Designing a nanobody against a cyclophilin-like fold protein

How does a binder grip a surface where aromatic rings, charged side chains and backbone groups lie close together? Covering a ring can be rewarding, but burying a polar group without a partner has a cost. That is the problem posed by this site on a cyclophilin-like fold protein from Furfurilactobacillus. The structures and outcomes that follow are all computed, and none has been checked by experiment.

The target, possibly one domain of a larger protein: MLIMLSDTLTGSANQQSSNSNIVVQIGRQRFKATLNDSVAARNLQRKLPMSVKFCNSPGFEEKIADLKQPLRISGMTAGGNPDVGSIAYWSPDQRLVFYWGNVGYYQGIHIIGHFDGNKFRKTVQHLGPKQTVTIRATK

The starting nanobody: DVQLVESGGGLVQPGGSLRLSCAASESISKIVMIAWYRQGPGEQRELVAVIFIDGSIKYADSVKGRFTISRDNAKNMVYLLMSNLRPEDTAVYYCNRYFRPPWGQGTQVTVSS

Modelled complex:
Amino acid sequence: MLIMLSDTLTGSANQQSSNSNIVVQIGRQRFKATLNDSVAARNLQRKLPMSVKFCNSPGFEEKIADLKQPLRISGMTAGGNPDVGSIAYWSPDQRLVFYWGNVGYYQGIHIIGHFDGNKFRKTVQHLGPKQTVTIRATK
Amino acid sequence: DVQLVESGGGLVQPGGSLRLSCAASESISKIVMIAWYRQGPGEQRELVAVIFIDGSIKYADSVKGRFTISRDNAKNMVYLLMSNLRPEDTAVYYCNRYFRPPWGQGTQVTVSS
């Protein structure tokens, strides 16, 4: 069956075409996360590894970082309702967003992944202004 | 980039009212969110109110029931109507596209008996 040959060739692609595991490094701590299969998540995956500077977002339980280049959002919904641990793209300002609390639905939020487990929360909540975060793919 | 210019601040007694204006240099009809922030002496800038393109609004707990944010897309204006003002509302008020530099000069609001 041609599908079985595709399984051999798509073994690595299945991780990239379905979900992709990443590591978010904040200082000396490393946190696992999973990117979903959205167009924005795949676009981000192809740009890894990256280092981005996060800053405060007064009034919202989130941390934001400007991306150098926009992510593609074609075919994605107009907004999203992130939960604690969501990783998203804020398309109006081309920002990567980590949610450490609930913020509700907003147009412009595109959910692209999630931290694995809950160990990220206190570290993300206390990210200092302009703190550099490194994001890399796992094999 | 859209430039936002604040005006309408002043000196007012406790319990008084002021309306702040935020004039945009370009059309705001496609801007997803515009917010008012304030910064008191020696304090960090804090969110006061935000209005989204779909008309939804968020207020800081300290101003709920006293302040009203609105937008007029035809005039490229965002307003903050402040009622029942308190001394702790004293600050420089800024309007901005979701905490995004550069900031305007702001408008001073002073609530003093």
């Amino acid at each position: 069956m041609l599908i079985m040959l595709s399984d051999t060739l798509t073994g690595s692609a299945n991780q990239q075409s379905s979900n992709s595991n990443i590591v978010v490094q904040i200082g000396r701590q490393r946190f696992k996360a999973t990117l979903n299969d959205s167009v924005a998540a795949r676009n981000l995956q192809r740009k890894l590894p990256m280092s981005v500077k996060f800053c405060n977002s007064p009034g919202f339980e989130e941390k934001i970082a400007d991306l150098k280049q926009p992510l593609r959002i074609s075919g994605m919904t107009a907004g999203g309702n992130p939960d604690v641990g969501s990783i998203a793209y804020w398309s109006p300002d081309q920002r990567l967003v980590f949610y450490w609390g609930n913020v509700g639905y907003y147009q412009g939020i595109h959910i692209i992944g999630h931290f694995d487990g809950n160990k990220f929360r206190k570290t993300v909540q206390h990210l200092g202004p302009k703190q550099t975060v490194t994001i890399r793919a796992t094999k | 980039d859209v430039q936002l210019v604040e005006s309408g601040g002043g000196l007012v007694q406790p319990g008084g009212s002021l309306r702040l204006s935020c004039a945009a240099s370009e059309s705001i009809s496609k801007i997803v969110m515009i917010a008012w922030y304030r910064q008191g002496p020696g304090e960090q800038r804090e969110l006061v109110a935000v209005i989204f393109i779909d008309g939804s609004i968020k207020y800081a707990d300290s101003v709920k029931g006293r302040f009203t944010i609105s937008r007029d897309n035809a005039k490229n204006m965002v307003y903050l109507l402040m009622s029942n003002l308190r001394p702790e509302d004293t600050a420089v008020y800024y309007c901005n596209r979701y905490f995004r530099p550069p900031w305007g000069q702001g408008t001073q609001v002073t609530v003093s008996s």

Numbering runs sequentially along each chain and follows no antibody scheme. The target offers the rings of Phe60, Trp90 and Tyr106, the acids Glu62 and Asp93, and the base Arg95. Each variant is made from, and compared with, the best design so far, which we call the parent sequence.

1. Where does the F52N variant land relative to the parent sequence? Prediction: far above it. In the binder's CDR2, Phe52 rests against target Tyr106. The smaller Asn keeps that contact and adds a hydrogen bond to the backbone of target Gln107. Binder Met33 now reaches target Tyr106, while binder Leu47 and Val50 meet target Phe60. The new bond may help, or removing a bulky ring may let the surfaces settle together. F52N is carried forward.

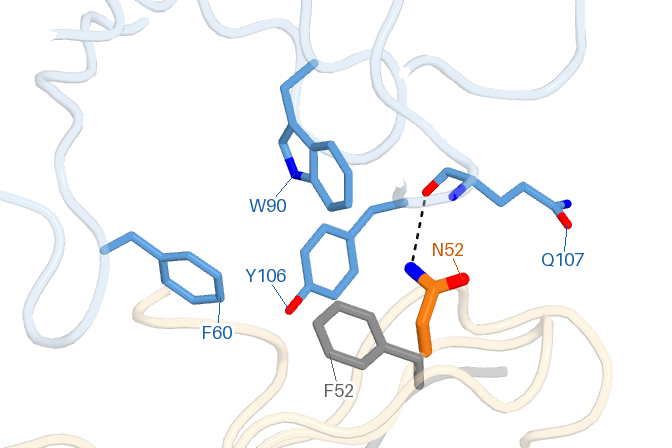
F52N near target Phe60, Trp90, Tyr106 and Gln107, with the old side chain gray, the new one orange and target residues blue. Each close-up shows one of several predicted models, with close polar atoms joined by dashes; the description keeps to bonds found in a majority of the models.

2. How does F99S affect the predicted favourability of binding? Prediction: it goes down. Ser keeps this CDR3 position's backbone hydrogen bond to target Arg95 but loses the contact that Phe makes with target Pro58. Several CDR2 contacts also disappear. An aromatic ring pairs well with proline, and this pairing probably helps to seat the binder.

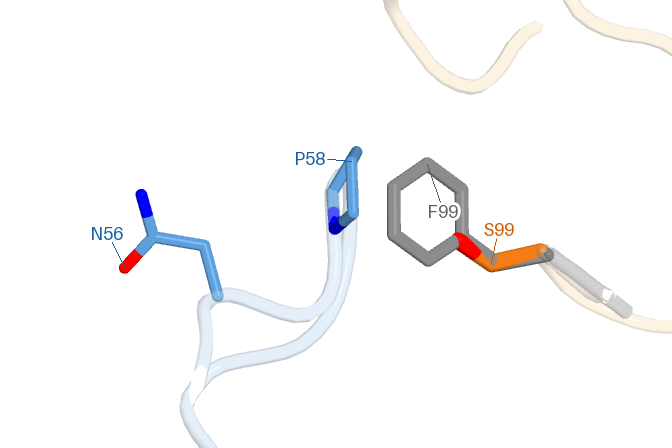
F99S beside target Asn56 and Pro58.

3. By our best estimate, does Y98K strengthen, weaken or preserve binding? Prediction: it strengthens it. Tyr98 in CDR3 hydrogen-bonds to target Ser57 and Glu62 and lies against target Phe60 and Trp90. Lys gives up those side-chain hydrogen bonds for a salt bridge with Glu62, keeping both ring contacts and the backbone bond to target Arg95. Binder Met33 also gains Phe60. Lysine seems to suit a spot that needs a hydrocarbon stem with a positive tip. Y98K joins the parent sequence.

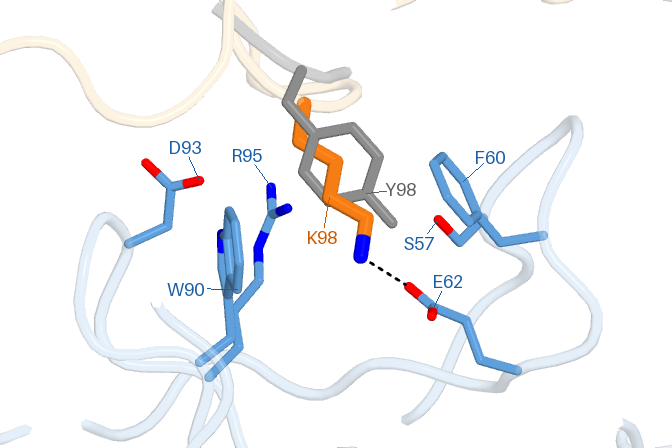
Y98K among target Ser57, Phe60, Glu62, Trp90 and Arg95.

4. Does the K98F variant show enhanced predicted affinity over the parent sequence? Prediction: no, diminished. Phe still touches target Phe60 and Trp90 and keeps the backbone bond to target Arg95, but it has nothing to offer target Glu62. Binder Met33 also loses Phe60. Ring against ring apparently cannot repay the lost salt bridge.

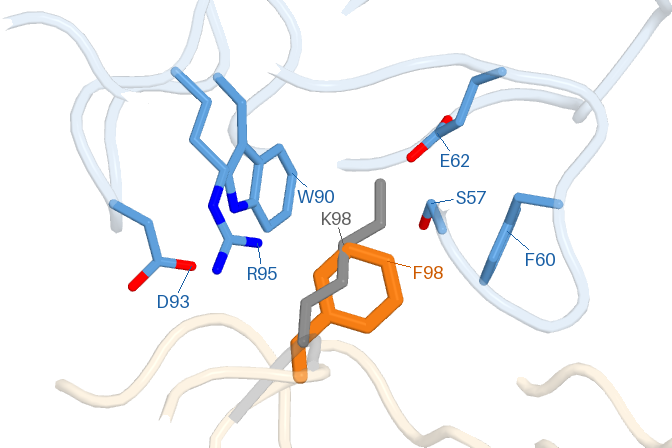
K98F among target Phe60, Glu62, Trp90 and Arg95.

5. Where does I53P place the design against the parent sequence? Prediction: below it. Ile53 in CDR2 leans on target Gln107, which Pro only grazes. Binder Met33 loses target Phe60, although binder Arg100 picks up a salt bridge with target Asp66. Proline is shorter and restricts the backbone, and either property could spoil the fit of this loop.

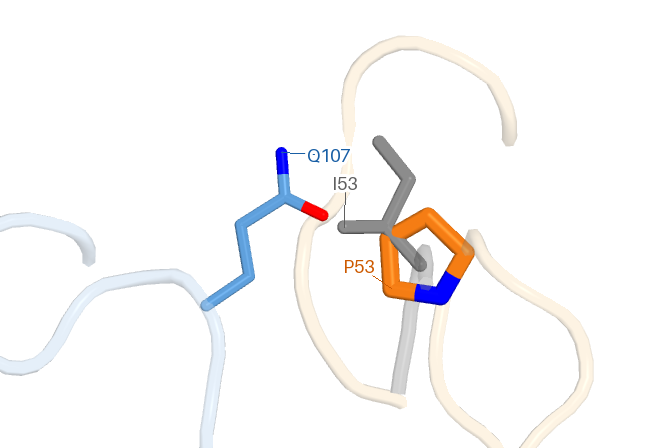
I53P next to target Gln107.

6. What does R100T do to the computed favourability of binding? Prediction: it falls. Arg100 in CDR3 lies against target Asp93 and forms a salt bridge with it, whereas Thr hydrogen-bonds to target Arg95. The binder shifts, bringing its framework Tyr37 onto target Pro58 and taking its Val50, Lys58 and Lys98 off target Phe60. The arginine may therefore help to hold the whole orientation.

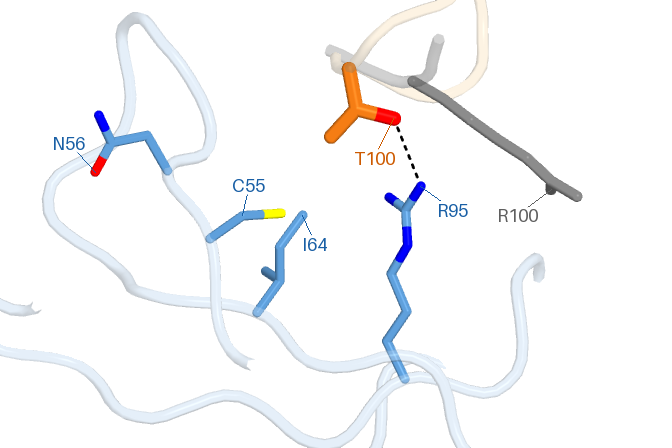
R100T near target Cys55, Asn56, Ile64 and Arg95, with the old binder laid onto the new pose.

7. Should we expect N52G to strengthen, weaken or preserve binding? Prediction: it roughly preserves it. Asn52 touches target Tyr106 and bonds to the backbone of target Gln107. Gly makes no lasting contact with the target, and binder Met33 loses target Phe60, yet little changes. This suggests that F52N owes more to removing the ring than to adding a hydrogen bond. The parent sequence keeps Asn.

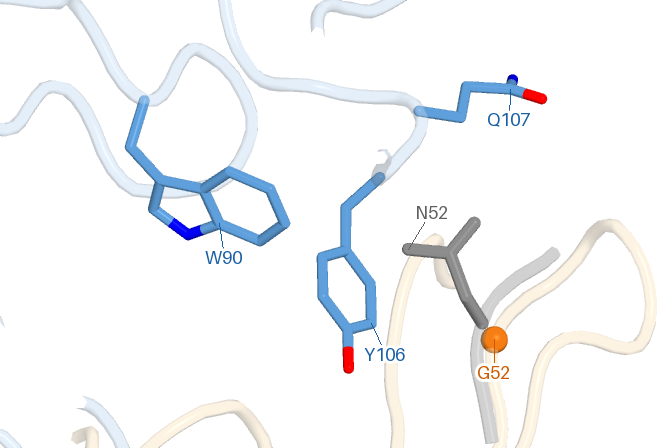
N52G near target Trp90, Tyr106 and Gln107.

8. Is modelled affinity enhanced in the K98L variant? Prediction: no, it is reduced. Like Lys, Leu contacts target Phe60 and Trp90 and bonds through its backbone to target Arg95. The salt bridge to target Glu62 is gone, however, and binder Met33 and Val50 both leave Phe60. An aliphatic side chain fails to replace lysine just as an aromatic one does, which points to the charge.

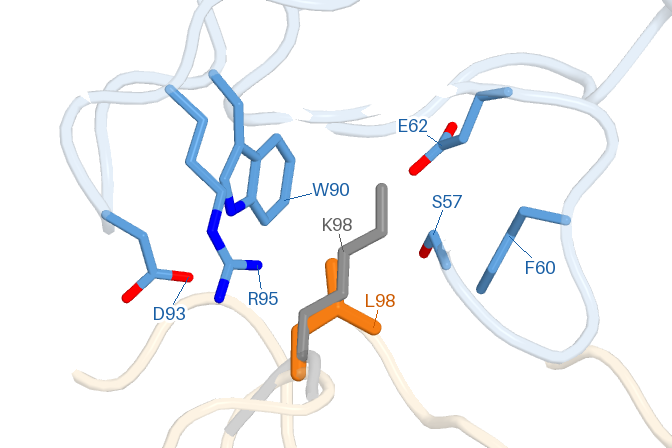
K98L among target Phe60, Glu62, Trp90 and Arg95.

9. How does the S56T variant stand relative to the parent sequence? Prediction: above it. Ser and Thr at this CDR2 position both touch target Tyr106, so the contacts do not explain the gain. Threonine's extra methyl group may fit the ring more snugly, or its branching may steady the loop. S56T is carried forward.

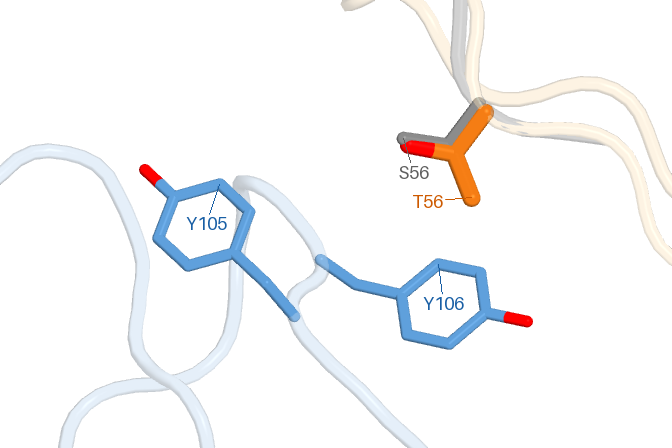
S56T beside target Tyr105 and Tyr106.

10. How does the predicted favourability of binding respond to V50F? Prediction: it declines. Val50 in CDR2 touches target Phe60, and Phe reaches target Tyr106 as well. But the neighbours pay for it: binder Met33 loses Tyr106, binder Lys58 loses Phe60, and binder Asp54 loses its hydrogen bond to the backbone of target Gln107. The larger ring probably crowds a space that is already well filled.

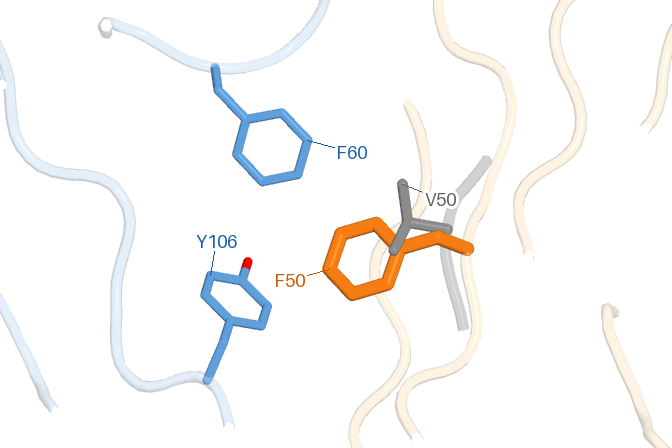
V50F with target Phe60 and Tyr106.

11. What is our estimate for V32A: is binding strengthened, weakened or preserved? Prediction: weakened. Val32 in CDR1 sits against target Pro92, and so does Ala, leaving no changed contact to account for the result. Perhaps the shorter side chain covers less of the proline or supports its own loop less well.

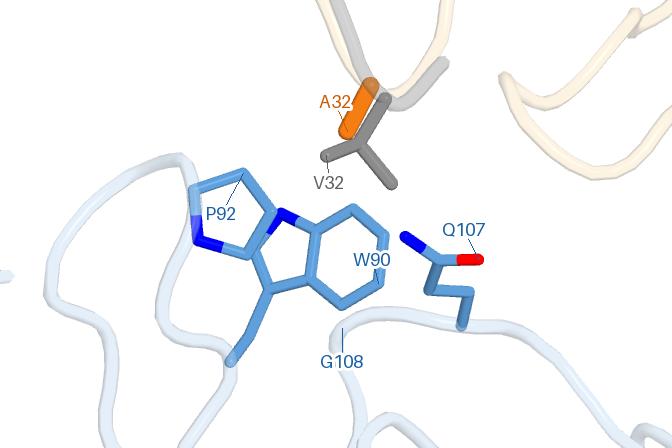
V32A near target Trp90, Pro92, Gln107 and Gly108.

12. Does K58Y raise the expected affinity over the parent sequence? Prediction: no, it lowers it. The binder's Lys58, in CDR2, hydrogen-bonds to the backbone of target Gly59 and lies along target Phe60. Tyr merely brushes target Gly59 and Tyr106, and binder Asp54 loses its bond to target Gln107. A flexible chain ending in an amine seems better able to reach this backbone than a stiff ring.

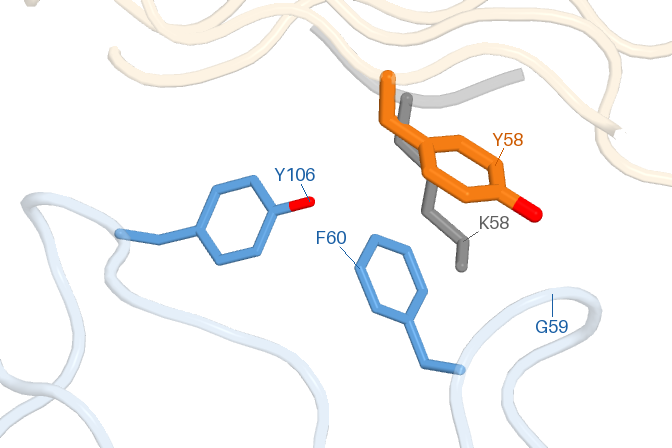
K58Y near target Gly59, Phe60 and Tyr106.

13. Where does the D54H variant land against the parent sequence? Prediction: about on par. Asp54 in CDR2 touches target Gln107 and hydrogen-bonds to its backbone, while His rests on target Tyr105. Binder Thr56 gains a bond to the Tyr105 backbone, and binder Met33 loses target Phe60. The gains and losses appear to cancel, and Asp stays.

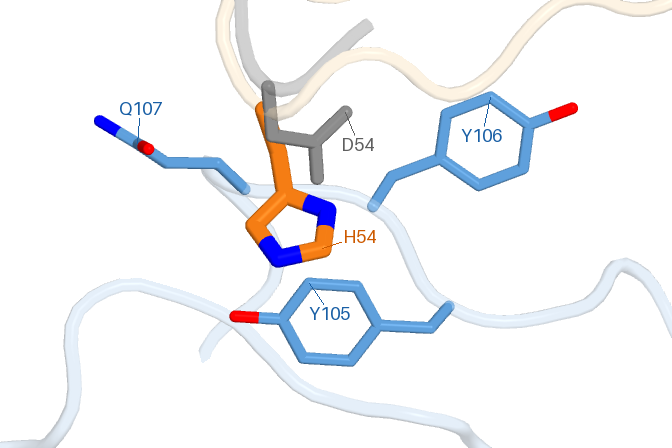
D54H beside target Tyr105, Tyr106 and Gln107.

14. How is the computed favourability of binding affected by N52E? Prediction: it drops sharply. Glu retains Asn's contact with target Tyr106 and its bond to the backbone of target Gln107, and even adds packing against Gln107. Around it, binder Val50 loses target Phe60, binder Thr56 loses Tyr106, and binder Asp54 loses its Gln107 bond. Since Gly is tolerated and Phe does poorly, length is a likely problem, perhaps compounded by a partly buried negative charge.

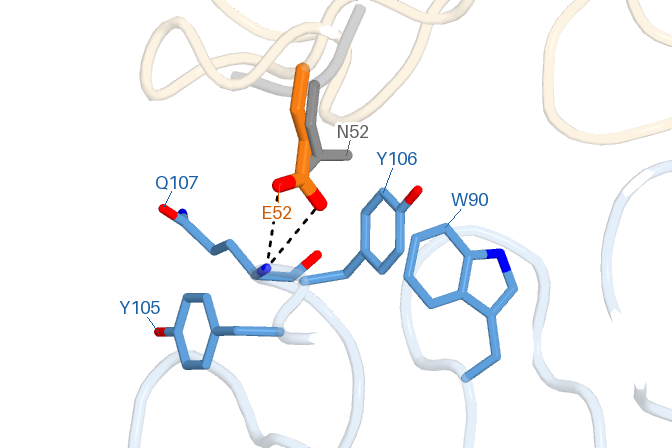
N52E near target Trp90, Tyr105, Tyr106 and Gln107.

15. Would we estimate that R100L strengthens, weakens or preserves binding? Prediction: it weakens it. Arg100 holds target Asp93 by packing, a salt bridge and a hydrogen bond to its backbone. Leu instead settles against target Cys55, Ile64 and Arg95. The pose shifts, binder Tyr37 again meets target Pro58, and binder Asp54 and Lys58 lose their bonds to the target backbone. Pairing with Asp93 seems to outweigh any repulsion between Arg100 and the nearby target Arg95.

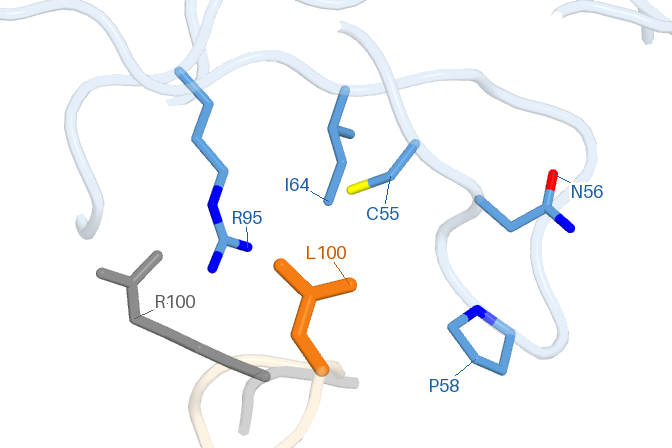
R100L near target Cys55, Pro58, Ile64 and Arg95, with the old binder laid onto the new pose.

16. Does the T56I variant have enhanced predicted affinity? Prediction: no, comparable. Ile keeps Thr's contact with target Tyr106 and extends to target Tyr105. Both residues branch at the beta carbon and Ser does not, so shape probably matters more here than the hydroxyl group. The parent sequence keeps Thr.

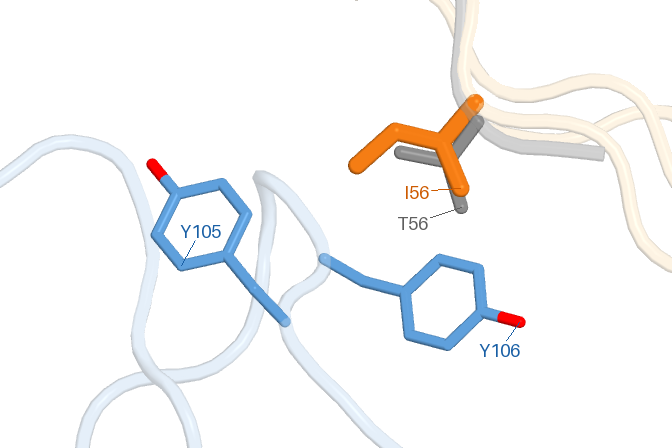
T56I beside target Tyr105 and Tyr106.

17. Where does K98Y leave the design relative to the parent sequence? Prediction: below it. Restoring Tyr brings back hydrogen bonds to target Ser57 and Glu62 in place of the salt bridge, with the ring contacts and backbone bond intact. Binder Met33 loses target Phe60, and binder Asp54 loses its bond to target Gln107. Once again, Glu62 appears to prefer a charged partner to a neutral one.

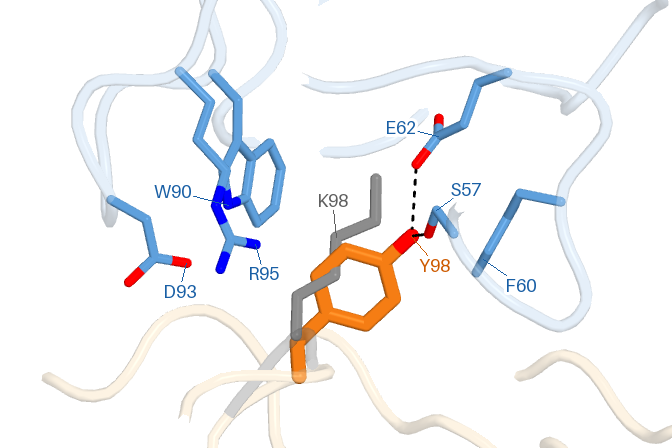
K98Y among target Ser57, Phe60, Glu62, Trp90 and Arg95.

The best design overall carries the mutations F52N, S56T and Y98K. It is predicted to be far better than the starting nanobody, and its interface is modelled with confidence.

Its sequence: DVQLVESGGGLVQPGGSLRLSCAASESISKIVMIAWYRQGPGEQRELVAVINIDGTIKYADSVKGRFTISRDNAKNMVYLLMSNLRPEDTAVYYCNRKFRPPWGQGTQVTVSS

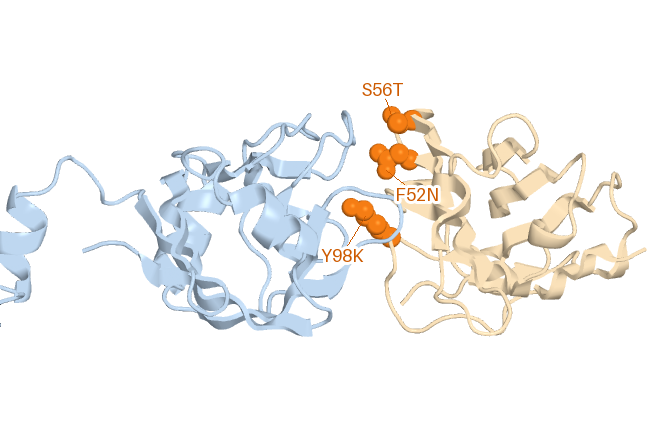
The final complex, with the target pale blue, the binder pale orange and the side chains that differ from the start as orange spheres.

So what does this target want from a binder? In CDR3, the predictions favor positive side chains that meet the target's acids. Lys98 passes target Phe60 and Trp90 to reach Glu62, and Arg100 pairs with target Asp93. Binder Arg97 also pairs with Asp93, though no variant tests it. Between Lys98 and Arg100, Phe99 covers target Pro58, and the backbone at positions 98 and 99 bonds to target Arg95.

In CDR2, the predictions favor compact residues against the target's rings: Val at 50, a small neutral residue such as Asn or Gly at 52, and beta-branched Thr or Ile at 56. They also favor Ile53 against target Gln107, Lys58 reaching the backbone of target Gly59 and, in CDR1, Val32 on target Pro92. Position 54 accepts either Asp or His.

The choices to avoid, by these predictions, are neutral residues at 98 or 100, aromatic rings at 50, 52 or 58, Glu at 52, Pro at 53, and trimming the side chains at 32 or 99. A residue that touches more of the target can still make a poorer design, so judge each mutation by what happens to its neighbours too.